Designing a nanobody against a DRBM domain-containing protein

The target is a DRBM domain-containing protein from Toxicofera, possibly just one domain of it.

Target sequence: MNALMRLNQIRPGLQYKLLSQSGPVHAPVFTMSVDVDGTTYEASGPSKKTAKLHVAMELLPHILEGCEFDPR

Starting nanobody, numbered sequentially along the chain, as the target is: QVQLQESGGGLVQAGGSLRLSCAASGTIFSLLAMGWYRQAPGKQREWVAGIFTDGGTVYADFVKGRFTISRDNAKNTVFLQMNSLKPEDTAVYYCNRLVGHRDISKLPWGKGTQVTVSS

Modelled complex:
């Protein structure tokens, strides 16, 4: 289970926004963001899905701050 | 309507063990991460442990390997095995969906189950 799937179990219904799409046509860079608890998290990737995954990877430790994470 | 029924609490001596159970209804249990929380007198309710639908677990730092969370998705039930209990574990224990560090006051709480650890 990847970070985006885990985040959706904790916080379903998060509203991701596309902030920008840049780079060459065959190597695009998508930047996505989400606001959670008054803080904005942003990340980029080669697709919207990957950018959202990178946002989730950044956000999940903050939501679970002070936790021992077992990735099993 | 979400309904949560915690059980398994009681009075134990320090070093002892208890196993808590939580029956959940009125929610899509198999799609949500679940967790245990606790509230000691005069303190805010705090997160203890969480479990994802695939069985992956997370624990608060103070647990230090003493507690184990588990789930039975077919029975919509969450468990907390508590070992090596300390007097500071004395609290009412609650289950709910896992929401991490946020304002949890609006969640639909059950009555909880009292755990009392004597020295």

All structures here are modeled, so every effect on binding is a prediction rather than a measurement.

1. Our first trial is Tyr59Ile, in the binder's CDR2, and this variant probably binds far more strongly than the starting design. The start has no reliable placement on the target, whereas Ile59 now forms a backbone hydrogen bond with Glu68, in a target strand. Isoleucine's branched side chain suits an extended backbone, which may encourage this pairing. The variant becomes the working design.

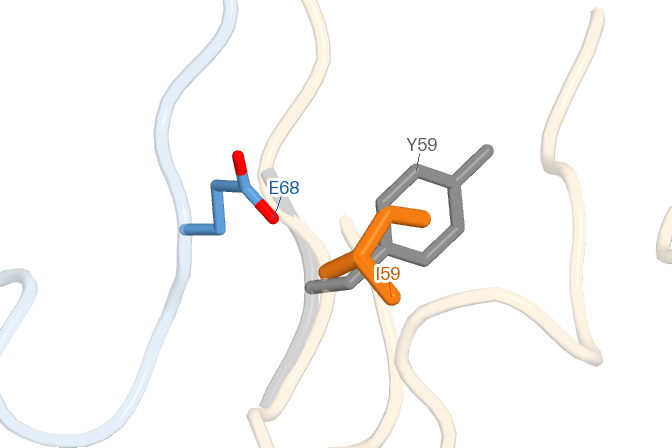
Tyr59Ile beside target Glu68, with the old side chain gray, the new one orange and target residues blue. Each close-up shows one of several predicted models, with close polar atoms joined by dashes; some don't hold up in repeat predictions, and the text doesn't count them.

2. Looking at His101Arg, in CDR3, the predicted verdict is strongly unfavorable. The histidine hydrogen-bonds to the backbone of target Glu65. The arginine instead forms a salt bridge with that glutamate and a backbone bond with target Ile63, while the binder's framework Trp47 loses target Leu64 and binder Leu98 picks it up. These contacts don't explain so large a drop, and we keep histidine.

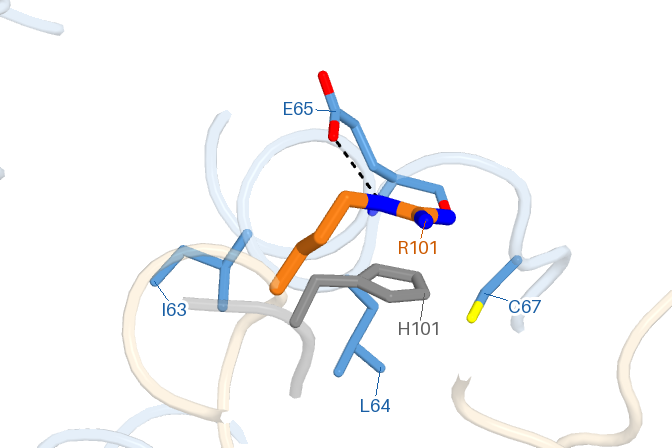
His101Arg with target Ile63, Leu64, Glu65 and Cys67.

3. Against the target, the form combining Gly100Ala, His101Arg and Arg102Ser is predicted to perform better than the working design. In a shifted pose, Ala100 rests against target Ile63, where glycine had no steady contact, and Arg101 bonds to the backbones of target Ile63 and Glu65. Position 102 trades a positive charge beside target Arg11 for a serine that hydrogen-bonds to Arg11 and Asp37. Since His101Arg fared badly alone, its companions seem to matter, though we can't divide the credit. All three carry forward.

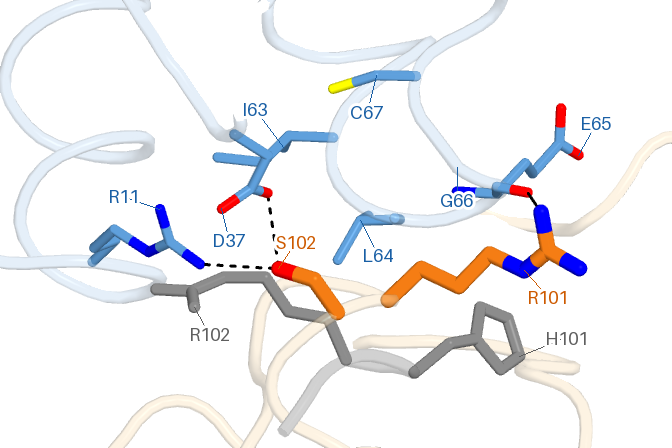
His101Arg and Arg102Ser with target Arg11, Asp37 and Ile63 through Cys67.

4. Scoring Asp54Glu, Gly56Tyr and Leu98Phe together suggests much poorer binding. In CDR2, Glu54 keeps the salt bridge to target Arg6, and Tyr56 leans on that arginine, which glycine only grazed. In CDR3, Phe98 meets target Ile10 and Leu64, as leucine did. But the pose moves, and binder Arg101 loses its backbone bond with target Ile63. Added bulk may be responsible, though no single replacement can be blamed. We keep none of them.

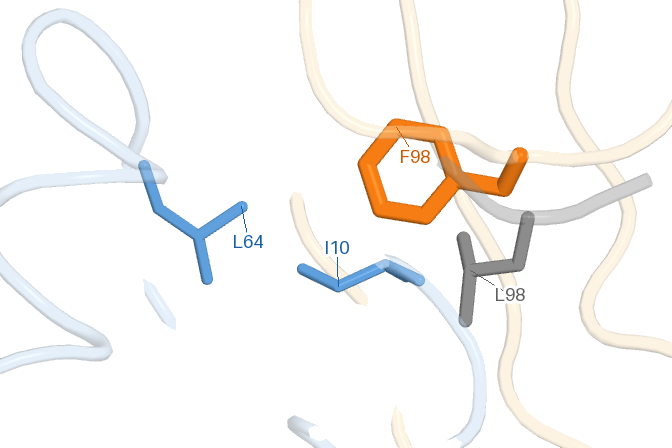
Leu98Phe with target Ile10 and Leu64.

5. The Leu98Val variant is expected to engage the target far less strongly than the working design. Leucine touches two hydrophobic residues on the target's helices, Ile10 and Leu64; with valine, the binder has no dependable placement at all. Valine is hydrophobic too, but it is probably too short to reach this patch. Leucine stays.

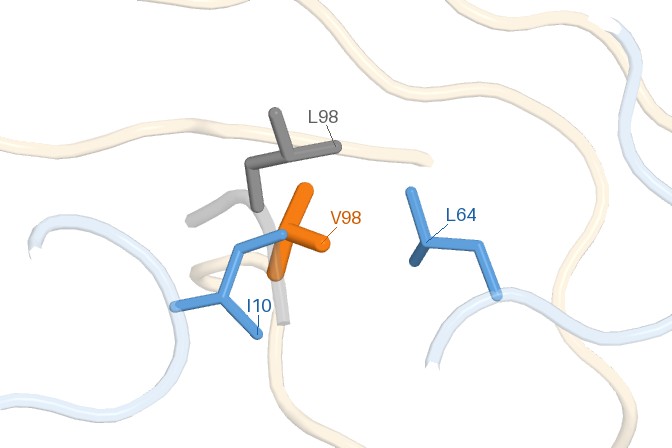
Leu98Val with target Ile10 and Leu64.

6. Gly56Phe, Leu98Asn and Val99Met leave the nanobody a much weaker binder, by prediction. No convincing complex forms, so we have only the old contacts to reason from. Gly56 lay lightly against target Arg6, while Leu98 and, more faintly, Val99 touched target Ile10 and Leu64. A polar asparagine looks ill suited to that patch, but the other replacements could contribute. We discard all three.

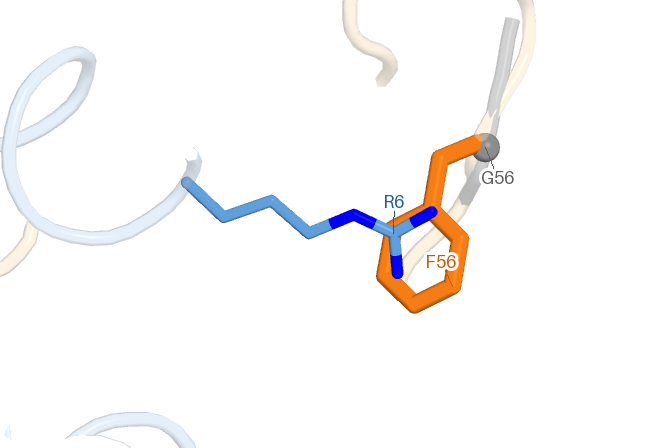
Gly56Phe near target Arg6, with the variant laid onto the earlier design's pose.

7. The Ala100Tyr variant probably binds far less strongly. Alanine touches only target Ile63, whereas tyrosine also reaches target Arg11 and Val36. However, the pose shifts, and the binder's neighboring Arg101 no longer lies against target Glu65 and Gly66. The ring apparently makes room for itself at the expense of the rest of the loop, so we keep alanine.

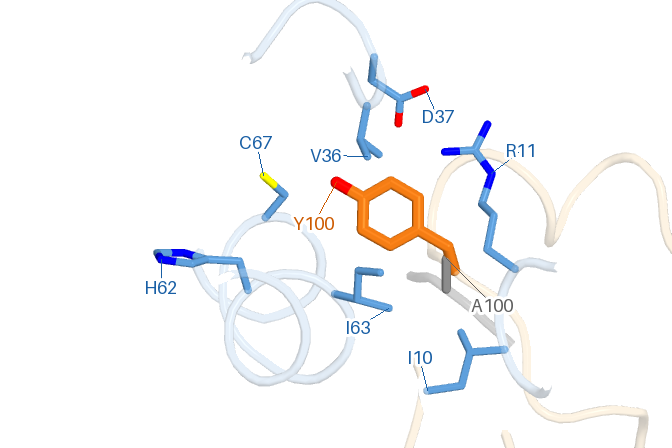
Ala100Tyr among target residues including Arg11, Val36 and Ile63.

8. For Arg101Phe, the computed binding verdict is neutral. Phenylalanine gives up the hydrogen bond to the backbone of target Glu65, but still lies against Glu65 and Gly66 and keeps the main-chain bond with target Ile63. The positive charge therefore seems dispensable in this setting. With nothing gained, Arg101 remains.

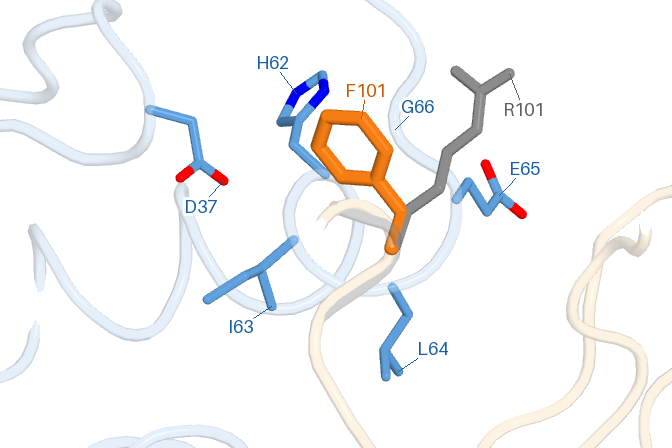
Arg101Phe with target Asp37 and His62 through Gly66.

9. Against the target, the Arg101Ser form is expected to perform on a par with the working design. Serine loses the bond to target Glu65 and the contact with Gly66, yet it still touches Glu65 and holds the backbone bond with target Ile63. Three very different side chains now fare alike, suggesting that the main chain does the useful work in this version of the loop. We stay with arginine.

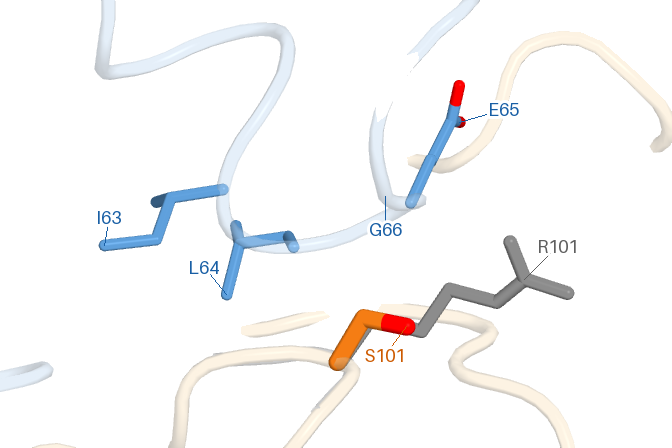
Arg101Ser with target Ile63, Leu64, Glu65 and Gly66.

10. Scoring Thr53Tyr, Ala100Leu and Asp103Val suggests much poorer binding, and the model finds no reliable complex. Each replacement disturbs an existing contact: Thr53 in CDR2 hydrogen-bonds to target Gln9, Ala100 fits against target Ile63, and Asp103 in CDR3 forms a salt bridge with target Arg11. Lost polar partners or crowding could each explain the result. None carries forward.

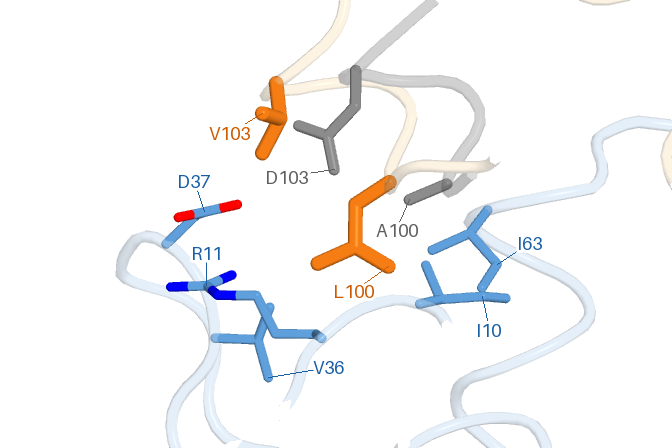
Ala100Leu and Asp103Val with target Ile10, Arg11, Val36, Asp37 and Ile63.

11. The variant with Ala100Gly, Arg101Ser and Ser102Arg is predicted to engage the target far less strongly. The pose shifts, leaving Gly100 and Ser101 only brushing target Ile63. Arg102 lies against target Asp37 without serine's hydrogen bonds, and binder Asp103 loses its salt bridge to target Arg11. Ser101 was harmless alone, so suspicion falls on the other two replacements or on the combination. The working design stands.

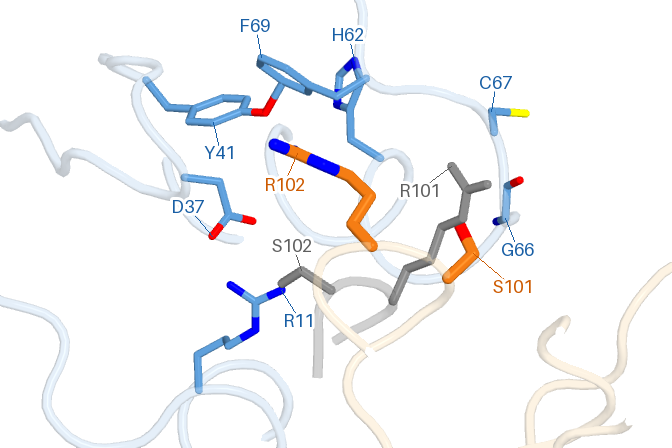
Arg101Ser and Ser102Arg amid target residues including Arg11, Asp37, His62 and Gly66.

12. Asp54Phe, Arg101Glu and Ser102Thr leave us with a far weaker predicted binder, one that has no settled position on the target. Phe54 cannot make aspartate's salt bridge to target Arg6. Glu101 would bring negative charge near target Glu65, and Thr102 adds a methyl group where serine bonds to target Arg11 and Asp37. The charge changes are plausible causes, but neither is isolated. We drop the set.

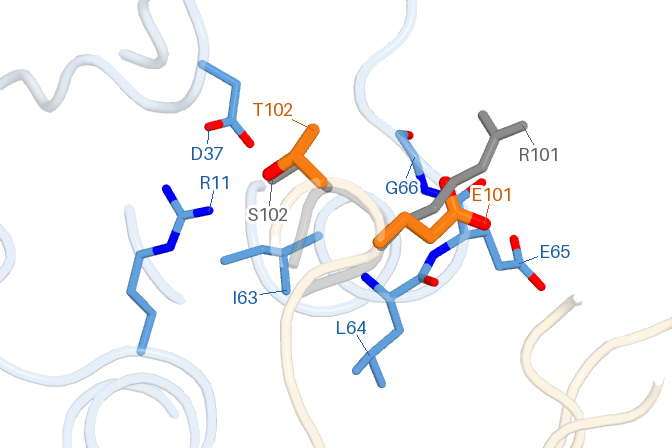
Arg101Glu and Ser102Thr near target Arg11, Asp37 and Glu65, with the variant laid onto the earlier design's pose.

13. The Ser102Gly variant probably binds as strongly as the working design. Serine's hydrogen bonds to target Arg11 and Asp37 give way to faint contact, at no apparent cost. If serine helped in trial 3, then, it may have done so by removing a bulky positive side chain from beside Arg11. We retain Ser102.

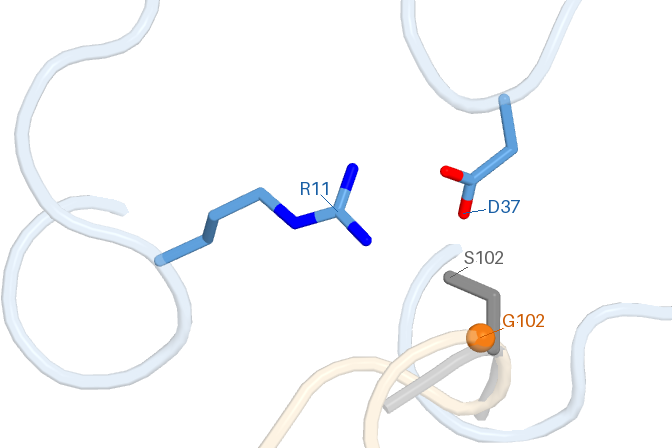
Ser102Gly with target Arg11 and Asp37.

14. Looking at Asp103Arg, the predicted verdict is strongly unfavorable. A salt bridge with target Arg11 becomes a close encounter between two positive charges. Farther away, binder Phe52 loses its contacts with target Gln9 and Ile10. Repulsion is the likely cause, and its effects seem to spread beyond CDR3. Aspartate stays.

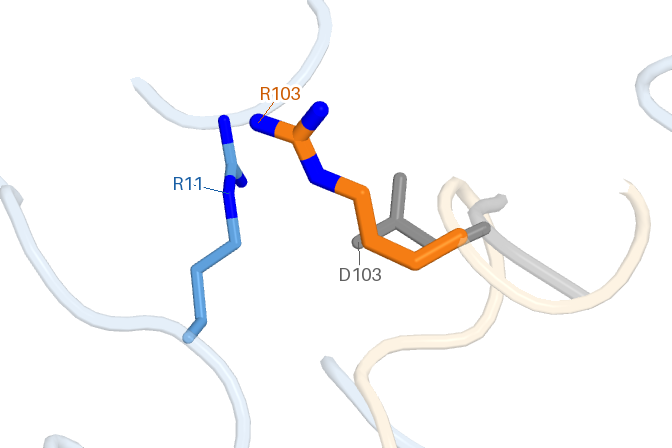
Asp103Arg with target Arg11.

15. Against the target, Leu98Phe on its own is predicted to perform better than the working design. The ring touches target Ile10 but no longer Leu64, and the pose shifts. Binder Trp47 gains target Ile63 and Cys67, binder Phe52 gains target Phe69, and binder Asp61 is no longer close to the like charge of target Glu65. Binder Ala100 leaves target Ile63 and now bonds to the backbone of Ile10. The benefit seems to come from reseating the whole interface, and in trial 4 the accompanying replacements apparently masked it. Phe98 joins the working design.

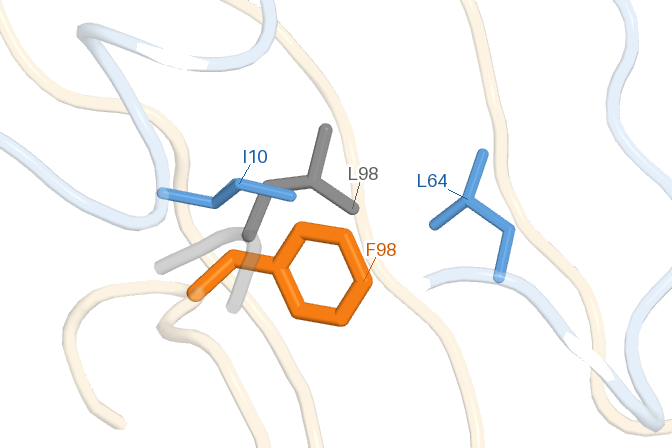
Leu98Phe with target Ile10 and Leu64.

16. Scoring Val99Ala, in CDR3, suggests unchanged binding. Both side chains only skim target Ile10, so there is little to lose. Binder Ser102 picks up a hydrogen bond to target Asp37, and binder Asp103 a salt bridge to target Arg11, without a net benefit. We keep valine.

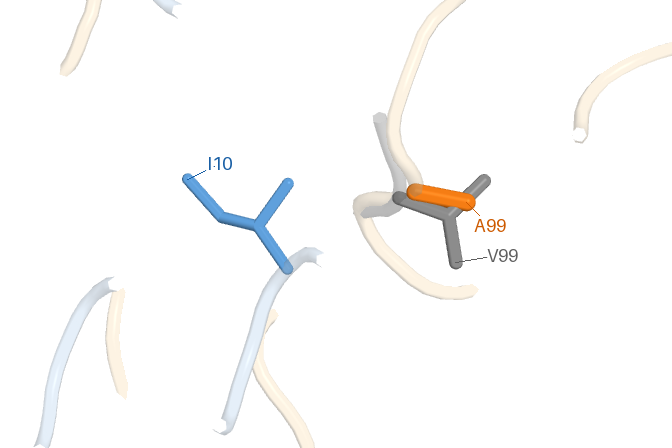
Val99Ala with target Ile10.

17. The Ala100Gly variant is expected to engage the target far less strongly. Alanine has its backbone bond with target Ile10 and rests against Arg11, while glycine only grazes Ile10 and Ile63. The binder's CDR1 gains contacts around target Gln9, but its Trp47 loses target Ile63 and Leu64. The methyl group probably steadies the loop without the disruption that tyrosine caused. Alanine remains.

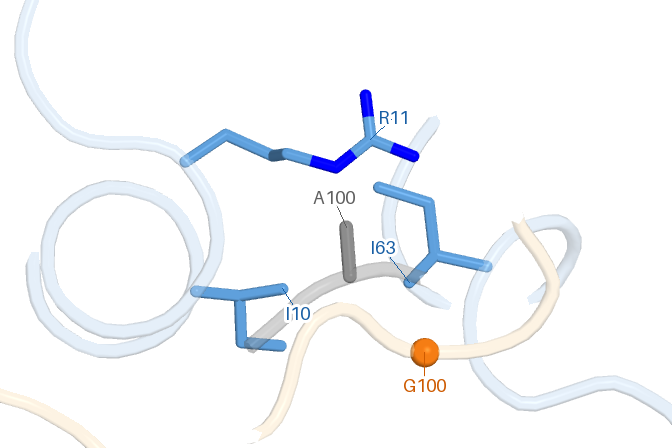
Ala100Gly with target Ile10, Arg11 and Ile63.

18. Gly56Asn, Thr57Asn and Ile59Phe, all in CDR2, leave the nanobody a much weaker binder in the model. Asn56 presses against target Arg6, and Phe59 keeps the backbone bond with target Glu68, but Asn57 loses threonine's backbone bond with target Asp70. Binder Trp47 and Val58 also lose target Leu64. Giving up two strand-favoring side chains may loosen the pairing, though Asn56 could be responsible too. We keep none.

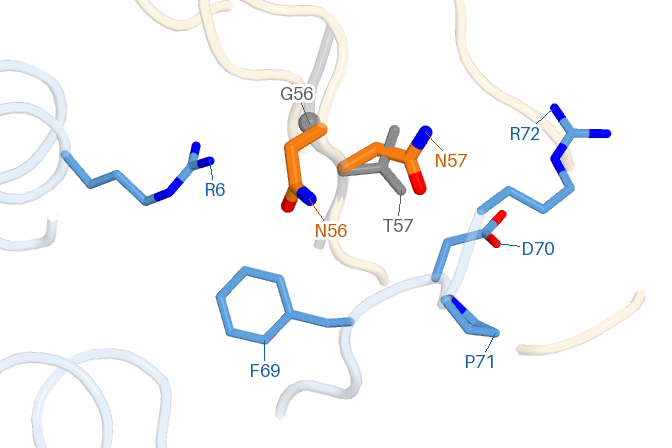
Gly56Asn and Thr57Asn with target Arg6 and Phe69 through Arg72.

19. The Ser105Gly variant probably binds as strongly as the working design. Neither residue at this CDR3 position has a steady contact with the target. The salt bridge between binder Asp103 and target Arg11 appears again, still without an advantage, and serine stays.

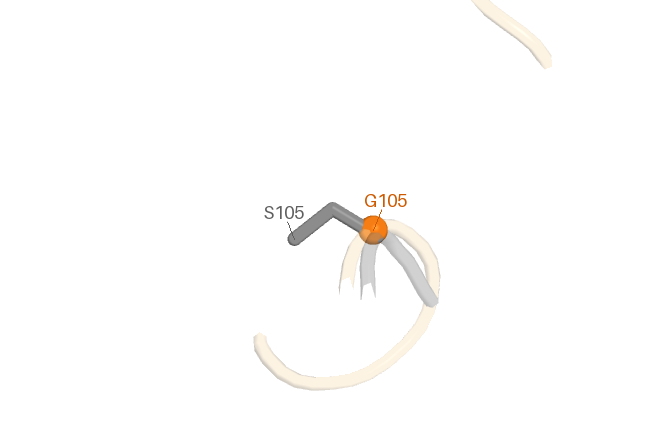
Ser105Gly, with no target residue close enough to be drawn.

The best design overall is the one from trial 15, carrying Tyr59Ile, Leu98Phe, Gly100Ala, His101Arg and Arg102Ser. It is predicted to bind far better than the start, and its interface is modeled with confidence.

Final sequence: QVQLQESGGGLVQAGGSLRLSCAASGTIFSLLAMGWYRQAPGKQREWVAGIFTDGGTVIADFVKGRFTISRDNAKNTVFLQMNSLKPEDTAVYYCNRFVARSDISKLPWGKGTQVTVSS

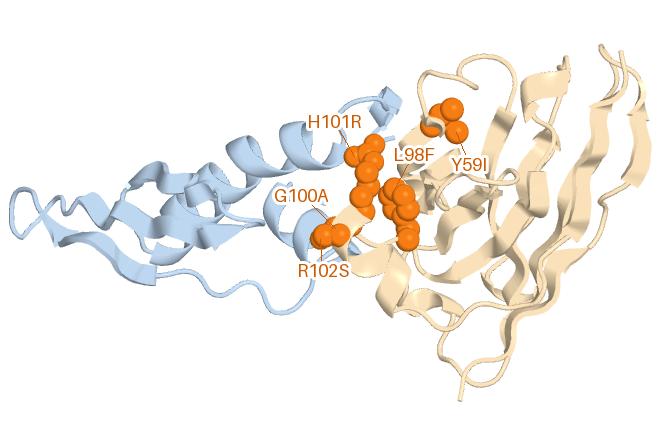
The final complex, with the target pale blue, the binder pale orange and the side chains that differ from the start as orange spheres.

So what does this target want? The predictions favor a binder that pairs backbone to backbone with its strand, through binder Thr57, Ile59 and Asp61 opposite target Asp70, Glu68 and Gly66. At position 59, they prefer isoleucine to tyrosine. They also favor hydrophobic cover for target Ile10, Ile63, Leu64, Cys67 and Phe69, supplied by binder Trp47, Phe52, Val58 and Phe98. Position 98 does best with a large hydrophobic side chain and position 100 with alanine. Binder Thr53 and Asp54 provide polar partners for target Gln9 and Arg6, although neither was tested alone.

There is more freedom elsewhere in the binder: 99 accepts alanine, 102 and 105 accept glycine, and 101 accepts phenylalanine or serine once Ala100 and Ser102 are in place. The predictions argue against valine at 98, glycine or tyrosine at 100, and positive charge near target Arg11, most clearly at 103. Every enlargement of binder Gly56 also fared badly, though always alongside other replacements. Above all, they favor replacements that suit the whole interface, since a new local contact often comes with losses elsewhere.